# Reading a Nanobody Interface: Questions and Predictions

The target is Activator of Hsp90 ATPase homologue 1/2-like C-terminal domain-containing protein, from Bacteria.

Target, numbered sequentially along the chain: MPTTNVERFVGAPRANVFRALLDARSVRTWMVPDGMSSRVLEFDPRVGGRFRISLTYDRPTEAGKTTAHTDTFHGVFARLVPDREVVQTVEFETEDPDLRGEMTVTYTLVDAPGGTTVTARHENLPPGLSPRDNETGFRMALAKLARLNERAAED

Starting nanobody, numbered the same way: DVQLVESGGGLVQAGGSLGLSCAASGTTISSYPVGWYRQAPGKQREMVATSYITGTIDYADSAKGRFTISRDNAKNTVYLQMNSLKPEDTAVYYCNYKTYGMFVPDEHYWGQGTQVTVSS

Predicted complex (target, then binder):
């Protein structure tokens, strides 16, 4: 099962970035592809807490992982190290055998000059998620995370 | 440019057989789930067969026991062998592959279609 790693500098302190990883409103804003909208259905950001997020395509595509128009995934916050690390299990709600199975996403936060370096490691990718496309998607999501945090820090 | 080109359609009598093929270019279909769909006049497009990356194959109930999907990754081609054809199998047949992303939208990619007409 493949693993990907993506890094992004965020011009904000680790505490702000950590909060945005664990705040449902923030997650709805940054963890959503262009062309889709997000609904956060469950979000209990503590160790053992569940989350469930549904992404809906803005245009009809018939490509959705859960239904023709939606991608729903859920998981558990497996580990939280304040201001340093968030580990989540992730599973698509799908009948597609190419997408079934539990994945793990680990966000690691490290101080850097002027902000924070965020590393997202995604493990146990199912065969249907190509590593290259997954890296592209994470780069886009982390860019939104950065903009969200950097806008909050402005005058 | 990614293209999917179906061929092998035509007119056949009930009880007959046809083999469809779908040649892909601009992409490598071994990396994606691929399938055959069909659309009869006045009806919605429906799945006929899907070949998953894992090797699992799923058939619509109307196709089970009569149709067989297969791949030739060396030729970048997917096939649908249709046996014991019935007039209700008359439709335009499309091949398809799907791409998935976690933070990029999923996409369907369709061929132009090939007509299959089954006379009684």
């Amino acid at each position: 099962m493949p693993t990907t790693n993506v890094e992004r500098f965020v011009g904000a302190p680790r505490a702000n970035v950590f909060r945005a990883l664990l705040d449902a409103r923030s997650v709805r804003t940054w963890m959503v592809p262009d062309g889709m909208s997000s609904r956060v259905l469950e979000f209990d950001p503590r160790v053992g807490g569940r989350f469930r997020i549904s992404l809906t395509y803005d245009r009809p595509t018939e490509a959705g992982k859960t239904t023709a128009h939606t991608d729903t995934f859920h998981g558990v916050f497996a580990r939280l190290v304040p201001d340093r690390e968030v580990v989540q299990t992730v599973e698509f709600e799908t009948e597609d055998p190419d997408l079934r199975g539990e994945m793990t996403v680990t966000y690691t936060l490290v101080d850097a000059p002027g902000g924070t370096t965020v590393t997202a490691r995604h493990e146990n990718l199912p065969p249907g998620l190509s590593p290259r496309d997954n890296e592209t998607g994470f780069r886009m999501a982390l860019a939104k995370l950065a903009r969200l945090n950097e806008r909050a820090a402005e005058d | 440019d990614v293209q999917l080109v179906e061929s092998g359609g035509g007119l056949v009598q009930a009880g007959g057989s046809l083999g469809l093929s779908c040649a892909a270019s601009g992409t490598t279909i071994s990396s994606y789930p691929v399938g055959w769909y069909r659309q009869a006049p006045g009806k919605q497009r429906e799945m006929v067969a899907t070949s998953y990356i894992t090797g699992t194959i799923d058939y619509a109930d109307s196709a089970k026991g009569r149709f067989t999907i297969s791949r030739d990754n060396a030729k970048n081609t997917v096939y649908l062998q249709m046996n014991s054809l019935k007039p209700e199998d008359t439709a335009v047949y499309y091949c398809n592959y799907k791409t998935y992303g976690m933070f990029v939208p999923d996409e369907h990619y369709w061929g132009q279609g090939t007509q299959v007409t089954v006379s009684s």

Every structure and every effect described here is computed by a model, and no experiment has yet tested any of them.

1. Round 1 makes two changes to the starting nanobody, which serves as the first baseline: p.Tyr52Ile in CDR2 and p.Asp106Ala in CDR3. How does the pair fare?

Prediction: The double variant is far less likely to bind, by the model, so the baseline stays. In the baseline, the binder's Tyr52 lies against target Asp96, Pro97 and Asp98. Its Asp106 forms a salt bridge with target Lys65 and hydrogen bonds with target Tyr57, although target Asp71, also acidic, is nearby. The variant has no reliably modelled placement, so its new contacts can't be read. A likely reason is that isoleucine lacks the aromatic ring and alanine lacks the charge, but the pair can't be separated.

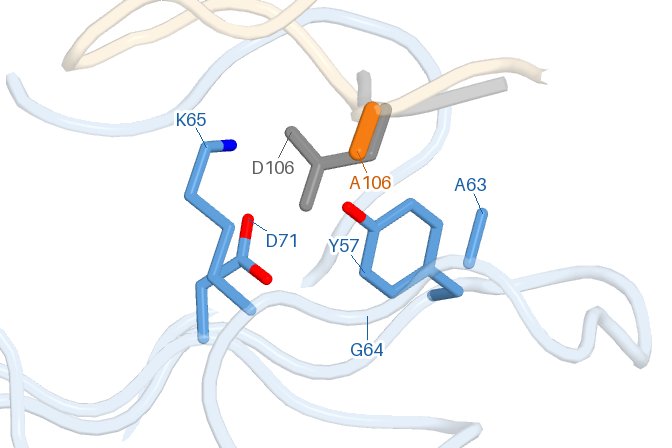
Close-up of p.Asp106Ala, with the old side chain gray, the new one orange, and target residues Tyr57, Ala63, Gly64, Lys65 and Asp71 blue. Each close-up shows one of several predicted models, with close polar atoms joined by dashes; some don't hold up in repeat predictions, and the text doesn't count them.

2. Round 2 returns to the same two positions with p.Tyr52Asp and p.Asp106Asn. Does a polar pair do any better against the baseline?

Prediction: This variant too is far less likely to bind, by the model, and neither change is kept. Again the model can't settle on a placement. Asparagine is close to aspartate in size but carries no charge, so it can't form the salt bridge with target Lys65. At position 52, the new aspartate would replace an aromatic ring beside target Asp96 and Asp98, both acidic. Either loss may matter; the round doesn't say which weighs more.

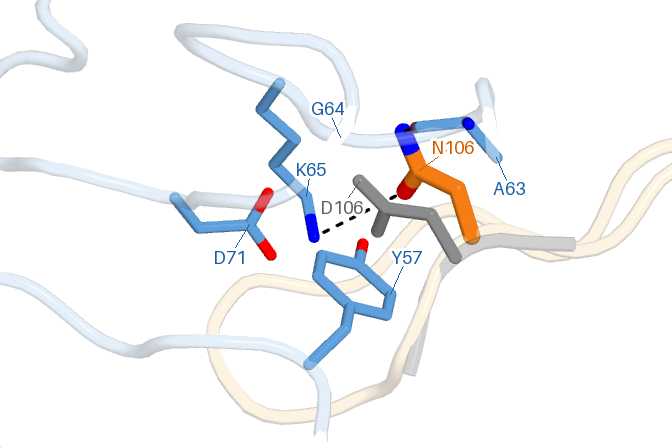
Close-up of p.Asp106Asn, with target residues Tyr57, Ala63, Gly64, Lys65 and Asp71.

3. Round 3 combines p.Thr56Glu in CDR2 with p.Tyr100Arg in CDR3. What happens when two charged side chains enter together?

Prediction: The new design is far more likely to bind, by the model, and both changes carry forward into the baseline. Tyr100 touched target Lys65, Asp96, Leu99 and Gly128 and hydrogen-bonded to Asp96. Arg100 keeps the contact with Lys65 and Leu99, forms a salt bridge with Asp96, and adds hydrogen bonds to the backbone of Gly128 and, backbone to backbone, with Ser130. Glu56 still rests on target Pro97 and also forms a salt bridge with Arg100 inside the binder. The likely gain is opposite charges meeting, though the two changes aren't tested apart.

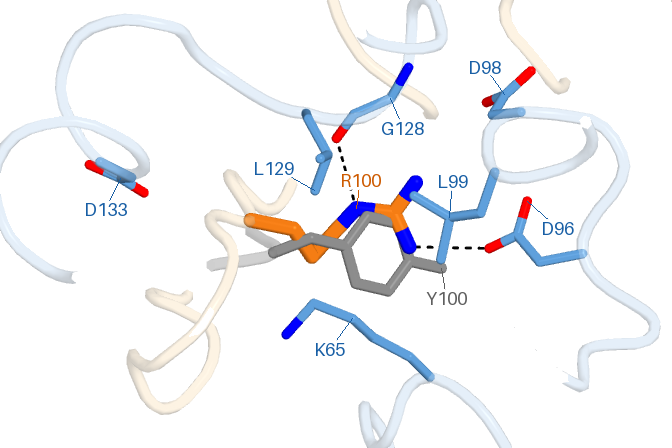
Close-up of p.Tyr100Arg, with target residues Lys65, Asp96, Asp98, Leu99, Gly128, Leu129 and Asp133.

4. Round 4 tries p.Pro33Ser in CDR1 and p.Gly101Leu in CDR3, next to the new arginine. Is there room for a larger residue at 101?

Prediction: The variant is far less likely to bind, by the model, so the baseline is unchanged. Residue 33 has only a marginal contact with target Asp98, before and after. Leu101 keeps glycine's backbone hydrogen bond to target Lys65 and newly touches target Asp133. Meanwhile, the binder's Arg100 loses its hydrogen bonds with target Gly128 and Ser130, and Thr99 loses its bond to Asp133. The bulk of leucine perhaps disturbs these neighbors, though the serine's share is unknown.

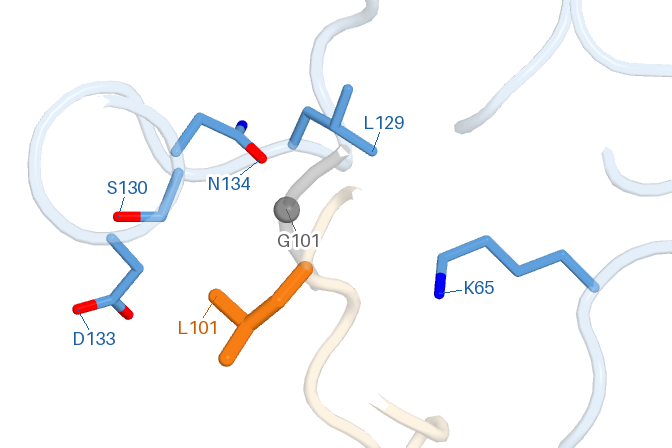
Close-up of p.Gly101Leu, with target residues Lys65, Leu129, Ser130, Asp133 and Asn134.

5. Round 5 changes two acidic residues of the baseline: p.Glu56Ile in CDR2 and p.Asp106Ala in CDR3. Can the binder do without them?

Prediction: It is far less likely to bind without them, by the model, and the baseline keeps both acids. Ile56 still rests on target Pro97 but can't pair with the binder's own Arg100. Ala106 holds a backbone hydrogen bond to target Tyr57 and touches Ala63, yet the salt bridge with target Lys65 is gone. Arg100 also loses its contact with Lys65. Missing charge is the probable common thread, with the blame unassigned between the two.

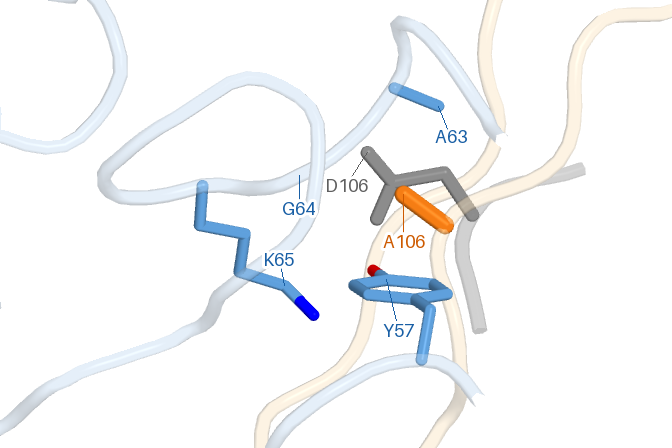
Close-up of p.Asp106Ala in this round, with target residues Tyr57, Ala63, Gly64 and Lys65.

6. Round 6 pairs p.Ile53Tyr in CDR2 with p.Val104Leu in CDR3. What do two larger side chains do here?

Prediction: They make the design far less likely to bind, by the model, and the baseline stands. Ile53 sat against target Asp98 and Pro127, with a backbone hydrogen bond to Asp98. Tyr53 instead meets target Pro2 and Pro131 and hydrogen-bonds to the backbone of Leu129, while neighboring Tyr52 loses touch with Asp96 and Pro97. Leu104 reaches target Gly137 as well as Asp133 but gives up Val104's backbone bond to Lys65. The added size may shift the loops, though either change could be responsible.

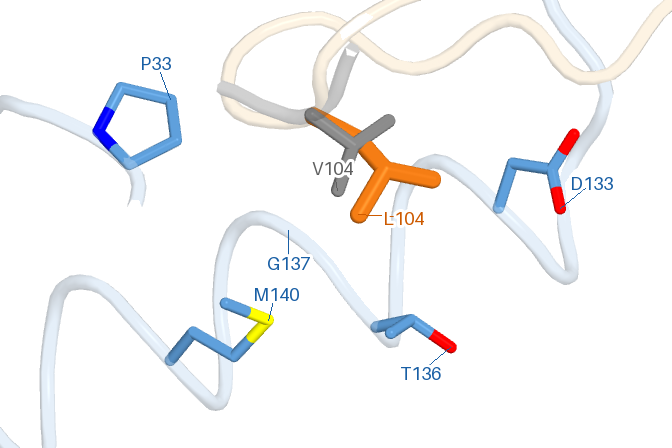
Close-up of p.Val104Leu, with target residues Pro33, Asp133, Thr136, Gly137 and Met140.

7. Round 7 brings p.Tyr52Leu in CDR2 and p.Tyr109Phe in CDR3. Can a greasy but non-aromatic side chain stand in at position 52?

Prediction: The variant is far less likely to bind, by the model, and the baseline keeps both tyrosines. Tyr52 covers target Asp96, Pro97 and Asp98; Tyr109 has no lasting contact with the target. The model finds no dependable placement for the variant. Losing the aromatic ring at 52 is a plausible cause, since 109 lies away from the target, but the round doesn't prove it.

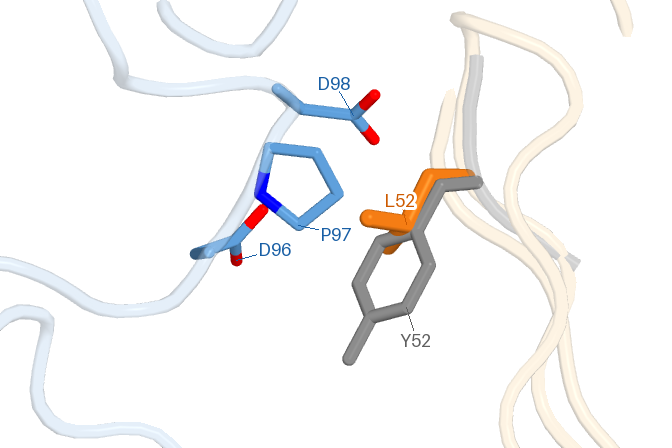
Close-up of p.Tyr52Leu, with the variant laid onto the earlier design's pose and target residues Asp96, Pro97 and Asp98.

8. Round 8 combines p.Ile53Tyr in CDR2 with p.Arg100Tyr, which restores the starting residue in CDR3. How does this compare with the baseline?

Prediction: The combination is far less likely to bind, by the model, so Ile53 and Arg100 remain. Arg100 brings the salt bridge with target Asp96 and the hydrogen bonds with Gly128 and Ser130; Ile53 brings contact with Asp98 and Pro127. The variant's own position is too uncertain to read. Tyrosine has no positive charge to offer Asp96, a likely part of the loss, with Tyr53 as a possible second part.

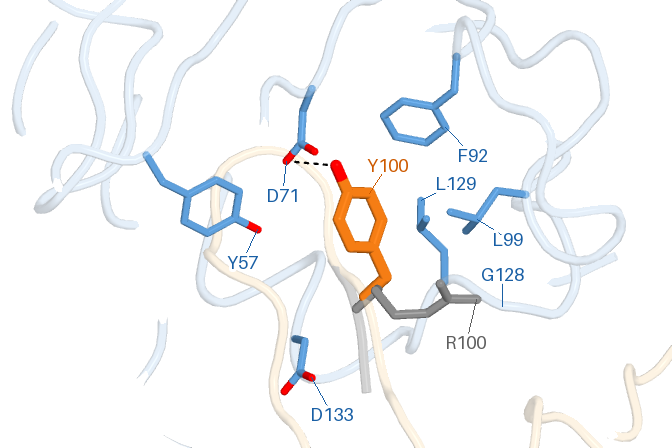
Close-up of p.Arg100Tyr, with target residues Tyr57, Asp71, Phe92, Leu99, Gly128, Leu129 and Asp133.

9. Round 9 makes p.Thr54Val in CDR2 and p.Phe103Leu in CDR3. Do these nonpolar replacements help, hurt or do nothing?

Prediction: The new design is more likely to bind, by the model, a plain gain, and both changes join the baseline. Val54 keeps the contact with target Pro97 and the backbone hydrogen bond to Asp98. Leu103 still touches target Met31, Phe73, Gly137 and Phe138, losing only Pro33. These contacts don't explain the improvement, and the pair isn't split. They do show that a smaller nonpolar side chain can serve at 103.

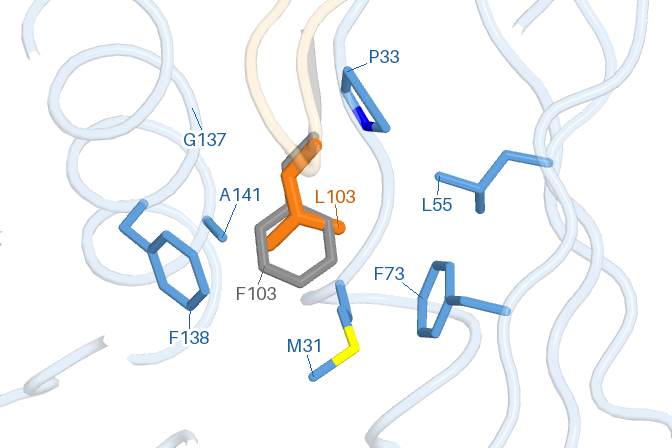
Close-up of p.Phe103Leu, with target residues Met31, Pro33, Leu55, Phe73, Gly137, Phe138 and Ala141.

10. Round 10 tests p.Ile29Leu in CDR1 and p.Val104Glu in CDR3. What does an acid do at position 104?

Prediction: The variant is far less likely to bind, by the model, and the baseline holds. Residue 29 has no lasting target contact in either form. Glu104 keeps the backbone hydrogen bond to target Lys65 and the contact with Asp133, and adds Gly137. Elsewhere, the binder's Met102 loses target His122 and Asp106 loses a hydrogen bond to Tyr57. Placing a negative charge beside Asp133, itself acidic, is the likeliest problem.

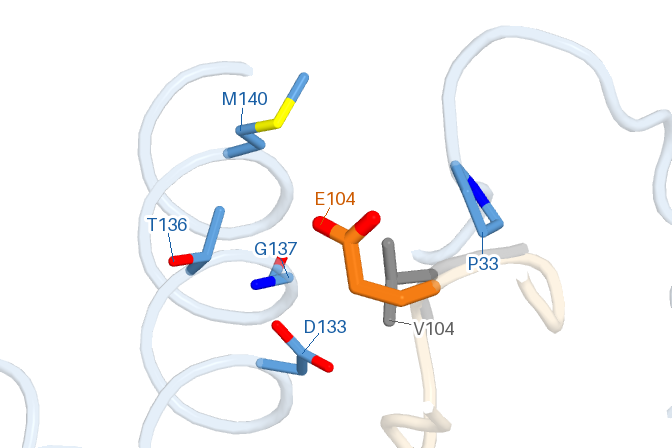
Close-up of p.Val104Glu, with target residues Pro33, Asp133, Thr136, Gly137 and Met140.

11. Round 11 combines p.Val104Phe and p.His108Asp, both in CDR3. Does an aromatic ring at 104 pay off in this company?

Prediction: The design is less likely to bind, by the model, and neither change is kept. Phe104 retains valine's contacts with target Lys65 and Asp133 and gains Thr136 and Gly137. His108 had only a light contact with target Glu62 and Ala63, and Asp108 has none that lasts. An acid near acidic Glu62 is a possible cost, but this round alone can't clear the phenylalanine.

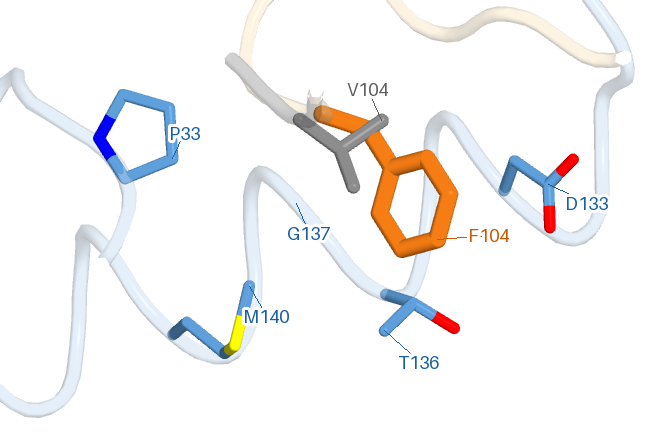
Close-up of p.Val104Phe, with target residues Pro33, Asp133, Thr136, Gly137 and Met140.

12. Round 12 sets p.His108Asp beside p.Val34Thr in CDR1. How does the aspartate fare with a different partner?

Prediction: The variant is again less likely to bind, by the model, and the baseline stays. Residue 34 doesn't make lasting contact with the target before or after. Asp108 lightly meets target Thr61 and Ala63 rather than Glu62 and Ala63. Arg100 gains a salt bridge with target Asp98, while Val104 loses Asp133. The new acid near Glu62 may count against it, though the contact changes are mixed.

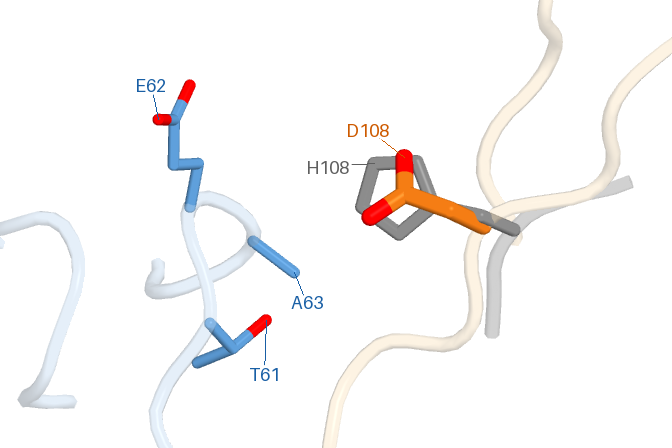
Close-up of p.His108Asp, with target residues Thr61, Glu62 and Ala63.

13. Round 13 makes p.Thr99Ser and p.Asp106Ile in CDR3. Can a greasy side chain replace the acid at 106?

Prediction: The variant is less likely to bind, by the model, so both original residues remain. Ile106 keeps a backbone hydrogen bond to target Tyr57 and rests against it, but it loses the salt bridge with target Lys65. Ser99 has only a faint contact with target Asp133, where Thr99 made a hydrogen bond. The uncharged isoleucine is a reasonable suspect, and serine may contribute.

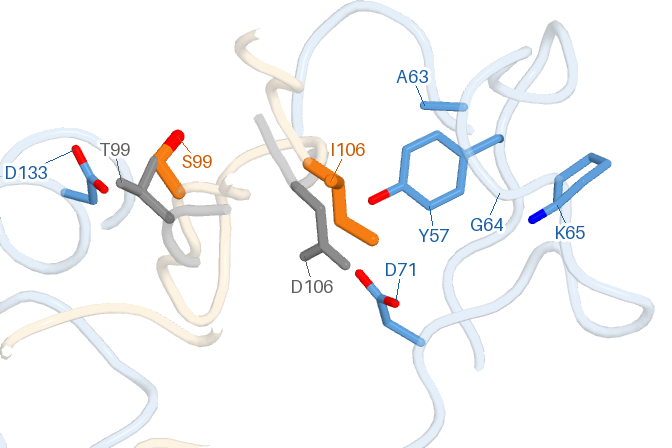
Close-up of p.Asp106Ile and p.Thr99Ser, with target residues Tyr57, Ala63, Gly64, Lys65, Asp71 and Asp133.

14. Round 14 tries p.Val54Ser in CDR2 and p.Arg100Pro in CDR3. What becomes of the interface?

Prediction: The design is far less likely to bind, by the model, and the baseline is untouched. Val54 lies on target Pro97, and Arg100 bridges to target Asp96 and bonds with Gly128 and Ser130. The variant can't be placed with confidence. Proline can't supply arginine's charge, which probably hurts; what serine does at 54 remains open.

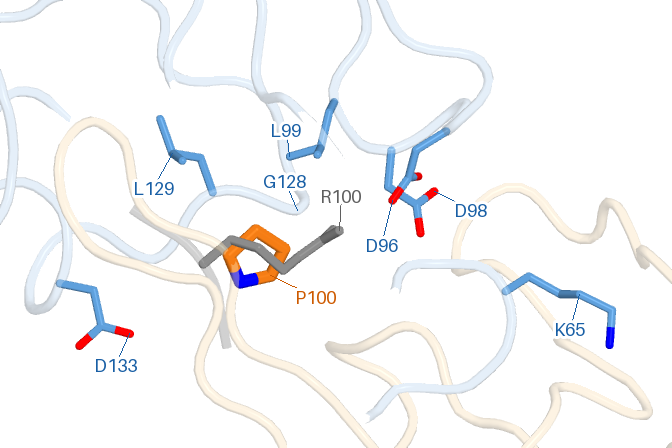
Close-up of p.Arg100Pro, with target residues Lys65, Asp96, Asp98, Leu99, Gly128, Leu129 and Asp133.

15. Round 15 joins p.Asp106Ile and p.His108Asp in CDR3. What do they do together?

Prediction: Together they leave the design far less likely to bind, by the model, and the baseline remains. Ile106 touches target Ala63, Gly64 and Lys65 and keeps its backbone bond to Tyr57, without the salt bridge to Lys65. Asp108 has no lasting contact. Arg100 also loses Lys65 and its bond to Gly128. In effect, an acid is removed near Lys65 and another is added near Glu62, a plausible charge mismatch.

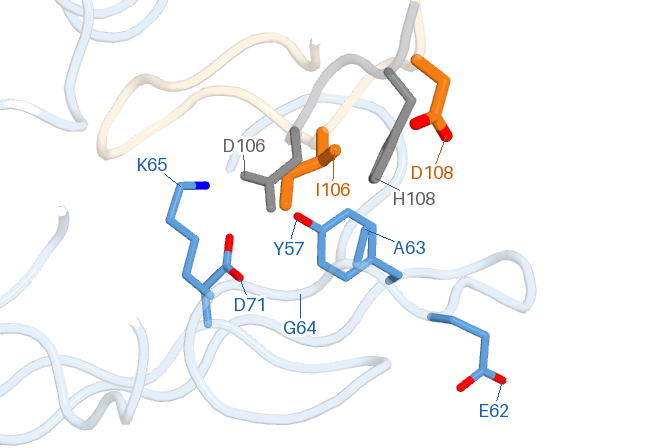
Close-up of p.Asp106Ile and p.His108Asp, with target residues Tyr57, Glu62, Ala63, Gly64, Lys65 and Asp71.

16. Round 16 returns to p.Val104Phe, now with p.Glu107Arg, also in CDR3. Does the new partner alter the result?

Prediction: The variant is about as likely to bind as the baseline, by the model, so the baseline isn't replaced. Phe104 again keeps target Lys65 and Asp133 and adds Thr136 and Gly137. Residue 107 has no lasting target contact in either form. The extra contacts bring no visible benefit, and the ring seems tolerated, unless the arginine offsets a cost.

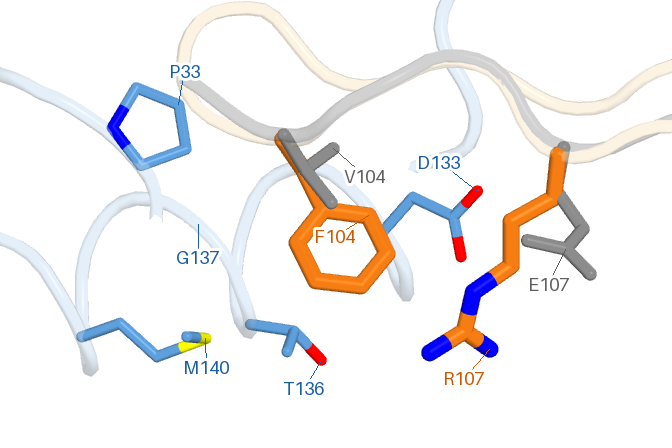
Close-up of p.Val104Phe and p.Glu107Arg, with target residues Pro33, Asp133, Thr136, Gly137 and Met140.

The best design overall is the baseline set in round 9, carrying p.Thr54Val, p.Thr56Glu, p.Tyr100Arg and p.Phe103Leu. By the model, it is far more likely to bind than the starting nanobody.

Best design: DVQLVESGGGLVQAGGSLGLSCAASGTTISSYPVGWYRQAPGKQREMVATSYIVGEIDYADSAKGRFTISRDNAKNTVYLQMNSLKPEDTAVYYCNYKTRGMLVPDEHYWGQGTQVTVSS

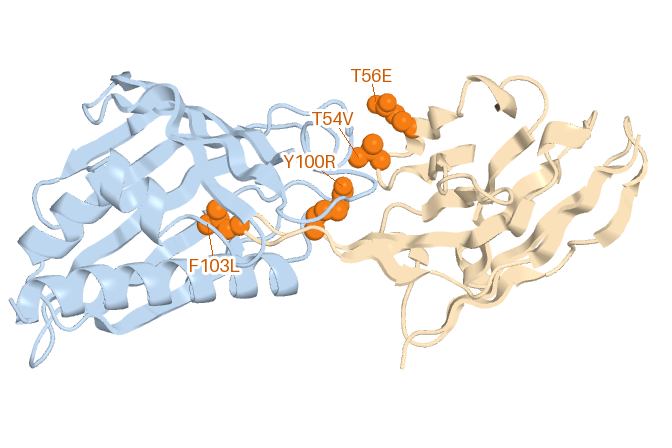
The whole final complex, with the target pale blue, the binder pale orange, and the side chains that differ from the start shown as orange spheres.

What does this target want from a binder? The predictions favor charges matched to their surroundings. At position 100, arginine suits target Asp96, and both tyrosine and proline do worse in its place. At 106, aspartate suits target Lys65; alanine, asparagine and isoleucine all do worse, always alongside another change. Glu56 probably helps by pairing with Arg100.

The predictions also favor an aromatic tyrosine at 52, over target Asp96, Pro97 and Asp98, and isoleucine at 53, where tyrosine does poorly in two pairings. Nonpolar side chains fit at 102 and 103, against a greasy patch that includes target Phe73 and Phe138, although Met102 is never varied. Valine serves at 104, where phenylalanine seems tolerated and leucine appears in a losing pair. Glycine looks best left at 101.

What to avoid is extra acid near the target's own acids: glutamate at 104, by Asp133, and aspartate at 108, by Glu62. Most changes are tested in pairs, so these lessons are leads to test one at a time.